Side-chain replacements in a minibinder against a bacterial TfoX/Sxy family protein

The target was a bacterial TfoX/Sxy family protein with this sequence: MAKPSEFVELVLESLRAFGPVATRRMFGGWGLYRDGVFFALIAGDTLYFKSDEGNRVQFERASPGPFTFEKKGERIVTHYYAVPEDAFEDAEVMARWARLGYAAALRAAKGKRPRRKAKA

The starting binder had this sequence: SVEEEVEEIAKEIEALGPEMVRYAMALAIKEVEKFGGSAELYEKNLRKIARKILKEVRKARAAQ

The predicted pose of the binder on its target:
């Protein structure tokens, strides 16, 4: 069986050009935080970055897809997209993906819900 | 402690197999998104989140 800590260590090393990242174990996987915001997760041997309307095009064009779960009519689709595998080959490529995910995380942490349209 | 209870819940879910682990991760992600990704808010609610997830996982396992 693959050890979770071995892949987590690979991910952290691959993020060296992005900057400091904290990890937190959760329910058989890992959450990744920077500056108080959750921007990535590890499930199995896959790294996912947060996506939103601000970076969706980049992820949809290159990512294998979002983290999803389906079983017995239950379906959960998340806004976390698998990083393209070539990102593990180059720390600068990984950092660009991480910055996209982190920017989405910052938007979510600050903006909450965009209710401003109703005022105008 | 909150950490001890959460770790016990995680271990119980792991013992139920990789499908239930993936389900728990999916549920946890939905909870995190409700807090806008805030680590502080997630931590404040972690025990409640973990208990909610365990209940859902147990239901799903029982239905198998």
């Amino acid at each position: 069986m693959a050890k979770p800590s071995e892949f987590v260590e690979l991910v952290l090393e691959s993020l060296r050009a992005f900057g400091p990242v904290a990890t937190r174990r959760m329910f058989g996987g890992w959450g990744l935080y920077r500056d108080g915001v959750f921007f990535a997760l590890i499930a199995g041997d896959t790294l996912y970055f947060k996506s939103d309307e601000g970076n969706r095009v980049q992820f949809e064009r290159a990512s294998p897809g979002p983290f999803t779960f389906e079983k017995k009519g239950e379906r959960i689709v998340t806004h976390y997209y698998a990083v393209p595998e070539d990102a593990f080959e180059d720390a600068e490529v990984m950092a660009r993906w991480a910055r996209l995910g982190y920017a989405a995380a910052l938007r979510a942490a600050k903006g909450k819900r965009p209710r401003r349209k109703a005022k105008a | 402690s909150v950490e001890e209870e959460v770790e016990e819940i995680a271990k119980e879910i792991e013992a139920l197999g990789p499908e239930m682990v993936r389900y728990a991760m999916a549920l946890a992600i939905k909870e995190v998104e409700k807090f806008g990704g805030s680590a502080e808010l997630y931590e404040k609610n972690l025990r409640k989140i973990a208990r909610k997830i365990l209940k859902e996982v147990r239901k799903a396992r029982a239905a198998q």

All the structures and outcomes described here are computational predictions, and none has been checked by experiment.

The first round made A63K, and the binder was predicted to bind the target about equally well. A63, at the end of the binder's third helix, had no steady contact with the target, and the lysine only grazed target K72. That peripheral touch apparently mattered little, and the starting design remained the running best.

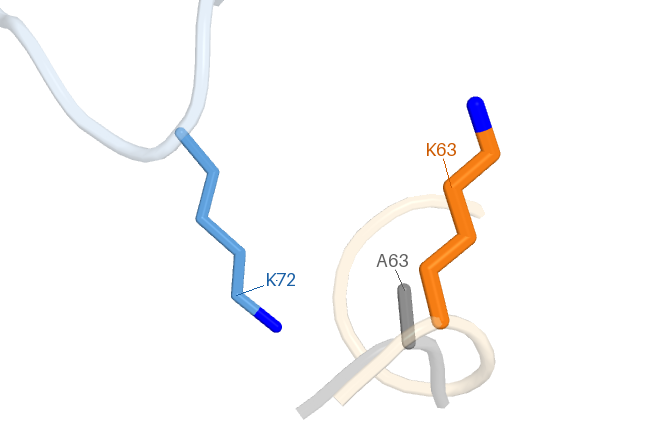
A63K beside target K72, with the old side chain in gray, the new one in orange and target residues in blue. Here and below, any dashes link polar atoms that lie close in one sampled model; the text follows the consensus of the predictions, so the two can differ.

The R22K variant was predicted to leave the binder just as able to bind. R22, in the second helix, lay against target F67 and F69 and hydrogen-bonded to the backbone of target T68. Lysine did the same, as one might expect of another long side chain ending in a positively charged donor. Arginine stayed.

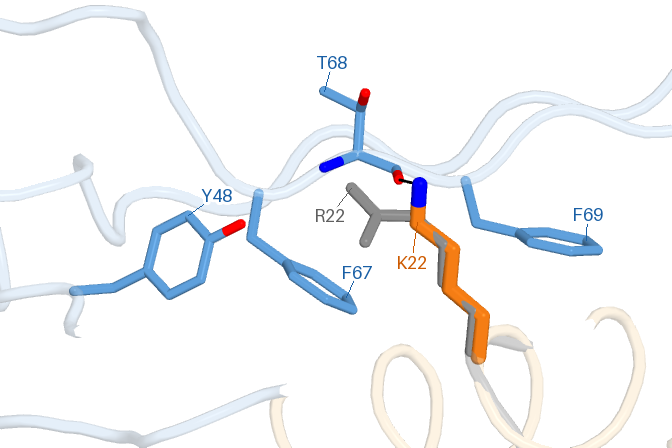
R22K with target Y48, F67, T68 and F69.

For I53W, the computed verdict on binding was unfavorable. Both isoleucine and tryptophan rested on target F27 from the third helix, but with tryptophan present, binder A10 lost F27, and binder E19 and R22 lost target F69 and came near like charges. The large indole may have disturbed the helices' fit around F27, and a new salt bridge from binder E7 to target R25 did not compensate.

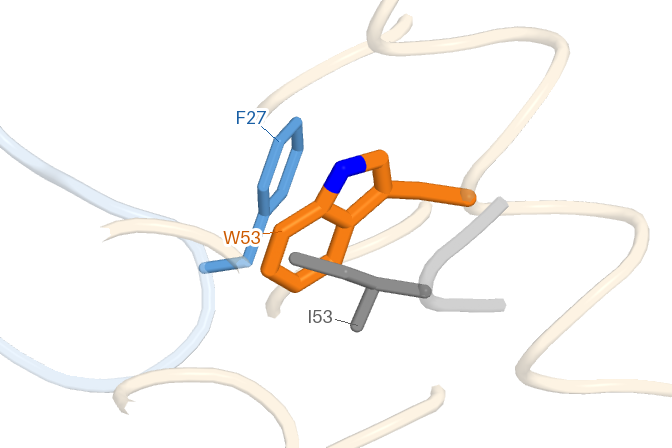
I53W with target F27.

When the binder took on V21Y, the result was a predicted improvement in binding. V21, in the second helix, had touched only target G28. Tyrosine kept that contact, reached target F27 and hydrogen-bonded to target R25, so its extra length and hydroxyl plausibly suited this edge of the site. Farther along, binder E33 gained a salt bridge to target K50 and a hydrogen bond to target Y80, although binder Y23 lost its hydrogen bond to target E74. The V21Y design became the running best.

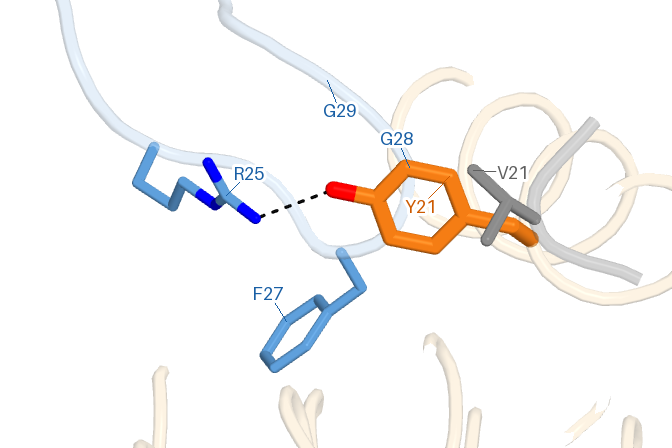
V21Y with target R25, F27, G28 and G29.

Introduced into that design, G37V gave a modelled affinity that was conserved. Binder G37, in the loop between the second and third helices, made a backbone hydrogen bond to the backbone of target F38. Valine preserved it and added packing against target F38, K50, A105 and A109, while binder Y21 let go of target R25 and F27. The extra contact brought no net benefit, and glycine was retained.

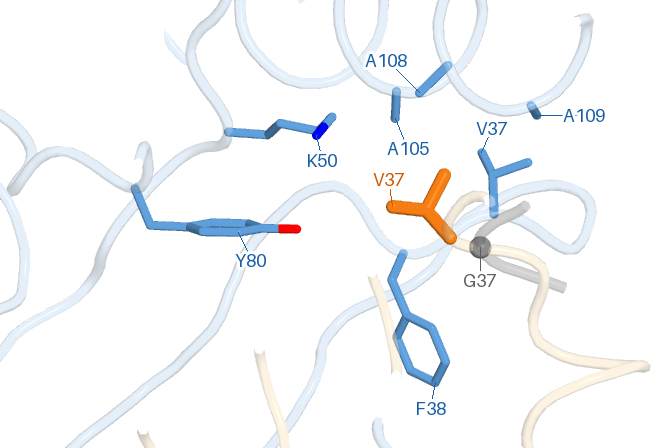
G37V with target V37, F38, K50, Y80, A105, A108 and A109.

With R22T, the binder was expected to bind worse. In the running best, R22 lay on target F67 and hydrogen-bonded to target Y48 and the T68 backbone. Threonine touched F67 and F69 but made neither hydrogen bond, probably because it lacked the reach of arginine or lysine.

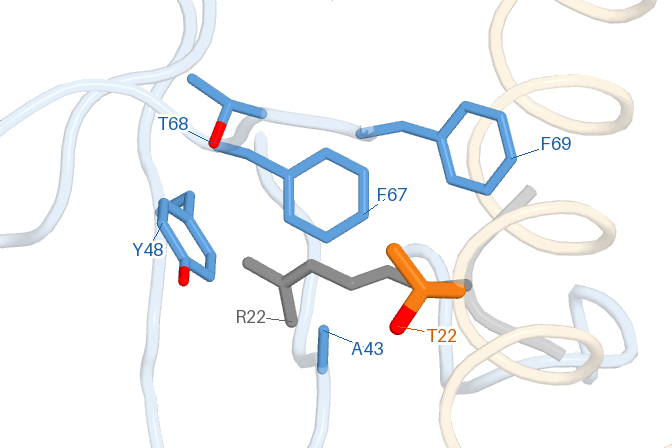
R22T with target A43, Y48, F67, T68 and F69.

The Y23F variant was predicted to bind about as well as the running best. Y23, in the second helix, sat against target F69 and K71, and phenylalanine occupied the same place. The hydroxyl had no hydrogen bond to the target in this design and seemed dispensable, but removing it offered no advantage.

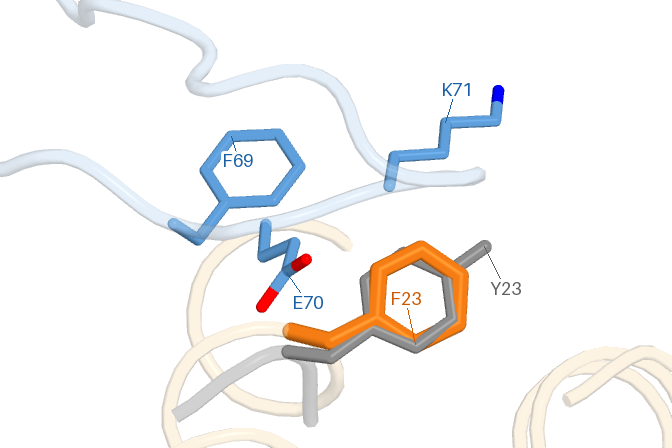
Y23F with target F69, E70 and K71.

Turning to E40D, the predicted effect on binding was neutral. Neither glutamate nor aspartate at this position in the third helix held a steady contact with the target, so shortening the acid had little to disturb. The running best was unchanged.

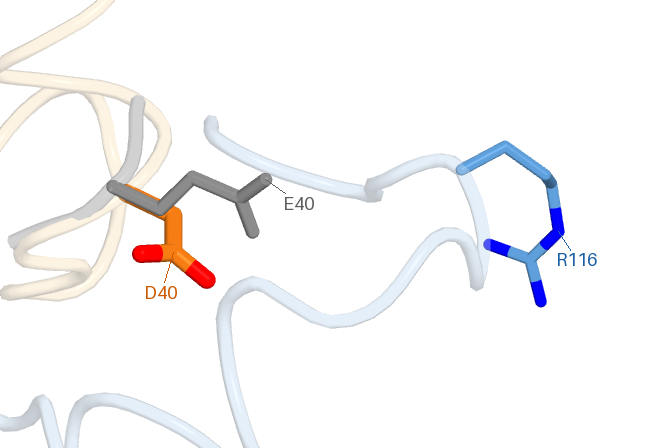
E40D with target R116.

Giving the binder Y23L resulted in essentially no change in computed binding. Leucine gave up the tyrosine's contact with target K71 but stayed on target F69. Together with the phenylalanine result, this suggested that nonpolar contact with F69 was enough here and that a ring was optional. Tyrosine was kept.

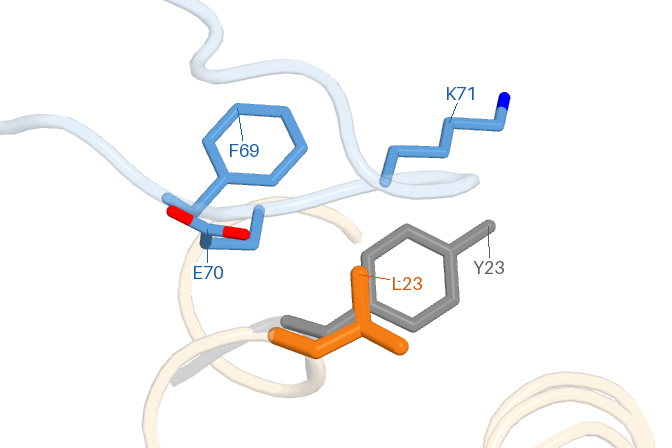
Y23L with target F69, E70 and K71.

V32A gave a predicted affinity that was compromised. V32, late in the second helix, rested on target F38. Alanine still touched that ring, but with two fewer methyl groups it probably filled the space less well. Binder A10 also lost its contact with target F27.

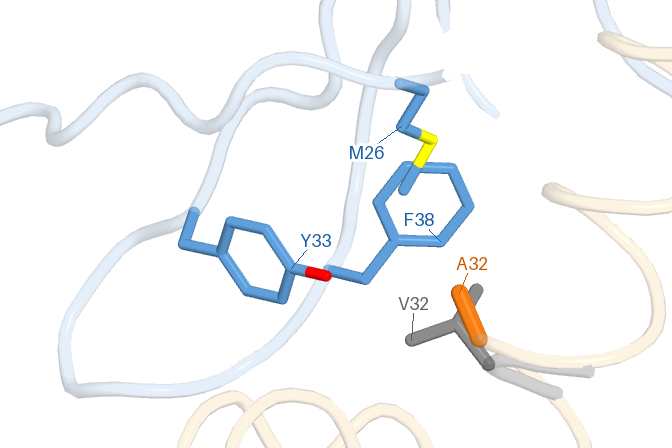
V32A with target M26, Y33 and F38.

When A28F was made, the binder was predicted to bind far worse. Binder A28, midway along the second helix, faced target M26, and phenylalanine touched both M26 and F27. However, binder L46 lost F27, and the hydrogen bonds from binder Y21 to target R25 and binder E33 to target Y80 disappeared. The likely explanation was that the ring crowded a close approach between the chains.

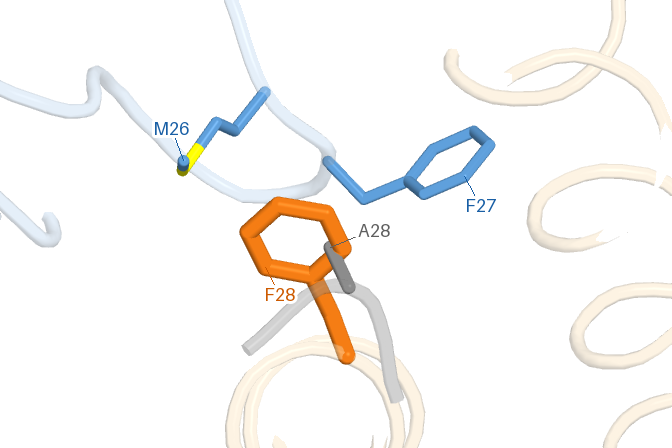
A28F with target M26 and F27.

The A26Y variant left the binder, by prediction, just as able to bind. Binder A26, also in the second helix, touched target F69, and tyrosine extended the contact to target T78. Meanwhile binder Y21 lost target R25 and F27, and binder E33 stopped packing against target Y80. There seemed to be room for a ring but no net gain, so alanine stayed.

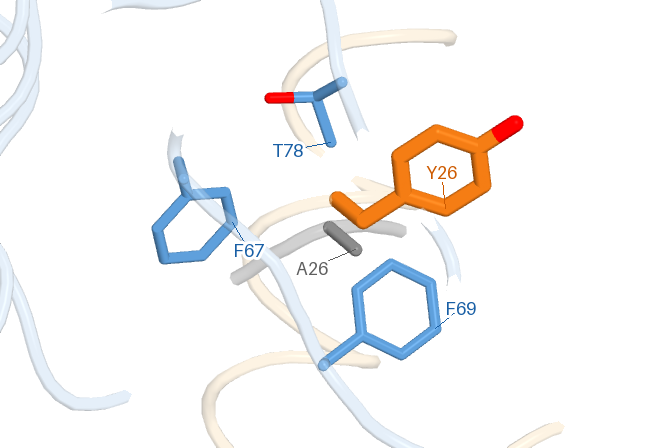
A26Y with target F67, F69 and T78.

For I53R, the modelled verdict was strongly unfavorable. Arginine still reached target F27, as isoleucine had, but binder A10 and Y21 both lost that ring, and Y21 lost its hydrogen bond to target R25. A charged group was probably a poor fit for this nonpolar cluster. Since tryptophan had also cost the A10 contact, the position appeared to prefer a compact aliphatic side chain.

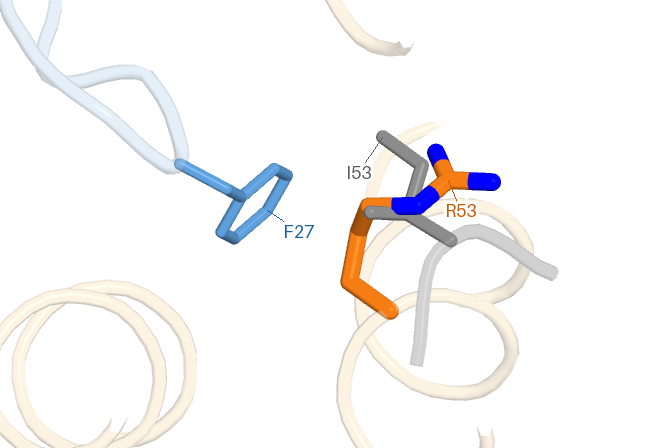
I53R with target F27.

When the binder took on A28S, predicted binding improved. Serine kept the alanine's contact with target M26 and added a hydrogen bond to the backbone of target F27. Binder M25 also gained a backbone hydrogen bond to F27, and binder E19 returned to target F69, though Y21 slipped off F27 and A26 off F69. Serine was apparently small enough to fit where phenylalanine had not, while offering a partner to the target loop's main chain. The V21Y/A28S design became the running best.

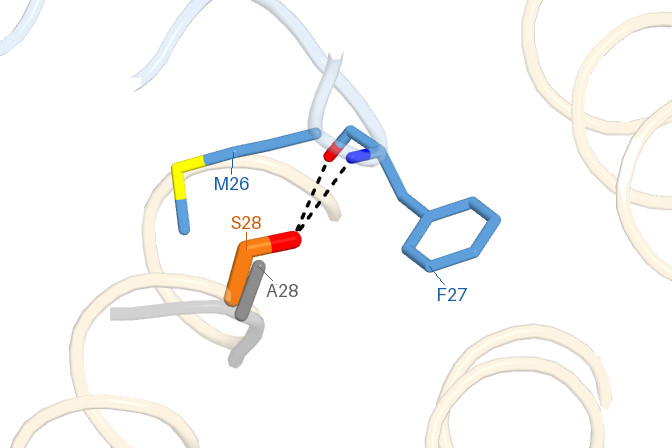
A28S with target M26 and F27.

Introduced into this design, M25L left the computed affinity about the same. Binder M25, in the second helix, nestled among target M26, G28, G29, L41 and F67. Leucine, similarly sized and nonpolar, kept those contacts and the backbone hydrogen bond to target F27, and also touched target A43. It seemed an even exchange, and methionine was retained.

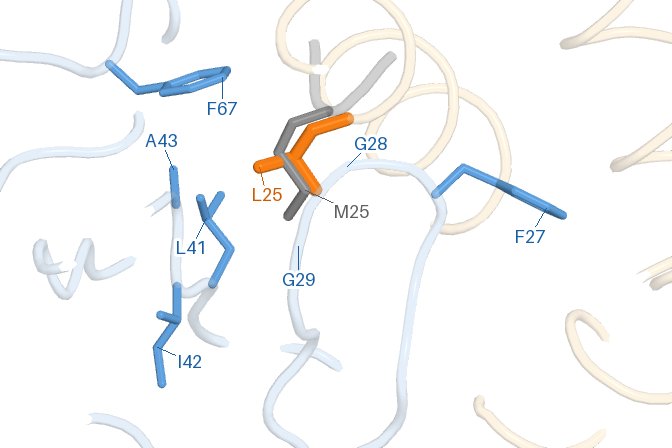
M25L with target F27, G28, G29, L41, I42, A43 and F67.

With M25H, the binder was predicted to bind about equally well. Histidine filled much of the same pocket, giving up target F67 but touching F27 and A43. It preserved the backbone hydrogen bond to F27 and added hydrogen bonds to the backbones of target G28 and W30, which may have repaid the cost of burying a polar ring. The running best did not change.

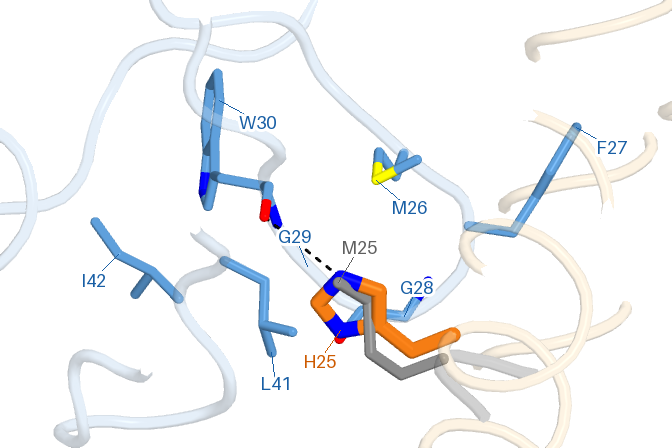
M25H with target M26, F27, G28, G29, W30, L41 and I42.

The M25P variant was expected to be far less able to bind. Proline touched only target G28 and F67, abandoning M26, G29 and L41, and the backbone hydrogen bond to F27 was gone. Methionine, leucine and histidine had all supplied that bond and reached into the pocket. Proline is short, has no amide hydrogen and tends to distort a helix, any of which could have contributed.

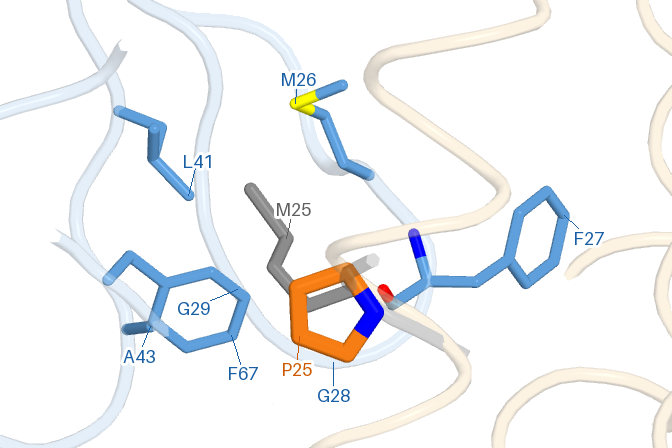
M25P with target M26, F27, G28, G29, L41, A43 and F67.

For R22Y, the predicted verdict was unfavorable. Tyrosine kept the arginine's packing on target F67 and F69 and added target A43, but the hydrogen bond to the T68 backbone was lost, as was binder L46's contact with target F27. Threonine had also missed T68, whereas lysine had reached it, which pointed to a need for a long, flexible donor, perhaps helped by its positive charge.

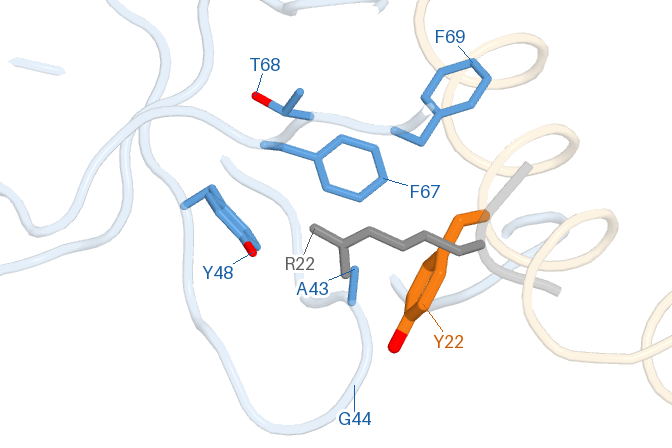
R22Y with target A43, G44, Y48, F67, T68 and F69.

The best design overall carried V21Y/A28S and was predicted to bind far better than the start, with a confidently modelled interface. Its sequence was: SVEEEVEEIAKEIEALGPEMYRYAMALSIKEVEKFGGSAELYEKNLRKIARKILKEVRKARAAQ

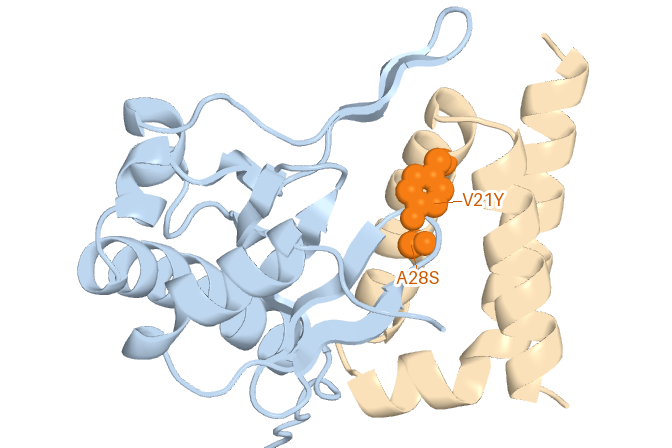
The final complex, with the target in pale blue, the binder in pale orange and the side chains changed by V21Y/A28S as orange spheres.

The predictions favored a binder that enclosed target F27 with nonpolar side chains from all three helices, at binder positions 6, 10, 13, 24, 46, 50 and 53, and that paired with the backbone of the same loop through positions 25 and 28. Position 28 did best with a small hydrogen-bonding side chain, and position 25 accepted methionine, leucine or histidine. Tyrosine beat valine at 21, although its contacts with target R25 and F27 were absent from the final model, leaving the reason uncertain. Position 22 wanted arginine or lysine to lie on target F67 and F69 and reach the T68 backbone, and valine was preferred to alanine at 32, against target F38. Binder I29 on target L41, F67 and Y80, and the salt bridges from binder E33 to target K50 and binder E43 to target R24, completed the main contacts but were never varied.

Positions 23, 26, 37, 40 and 63 tolerated the replacements tried, and merely adding contact was no guarantee of better predicted binding. The predictions argued most strongly against a bulky ring at 28, proline at 25 and arginine at 53, and also against tryptophan at 53, alanine at 32 and side chains at 22 that gave up the hydrogen bond to target T68.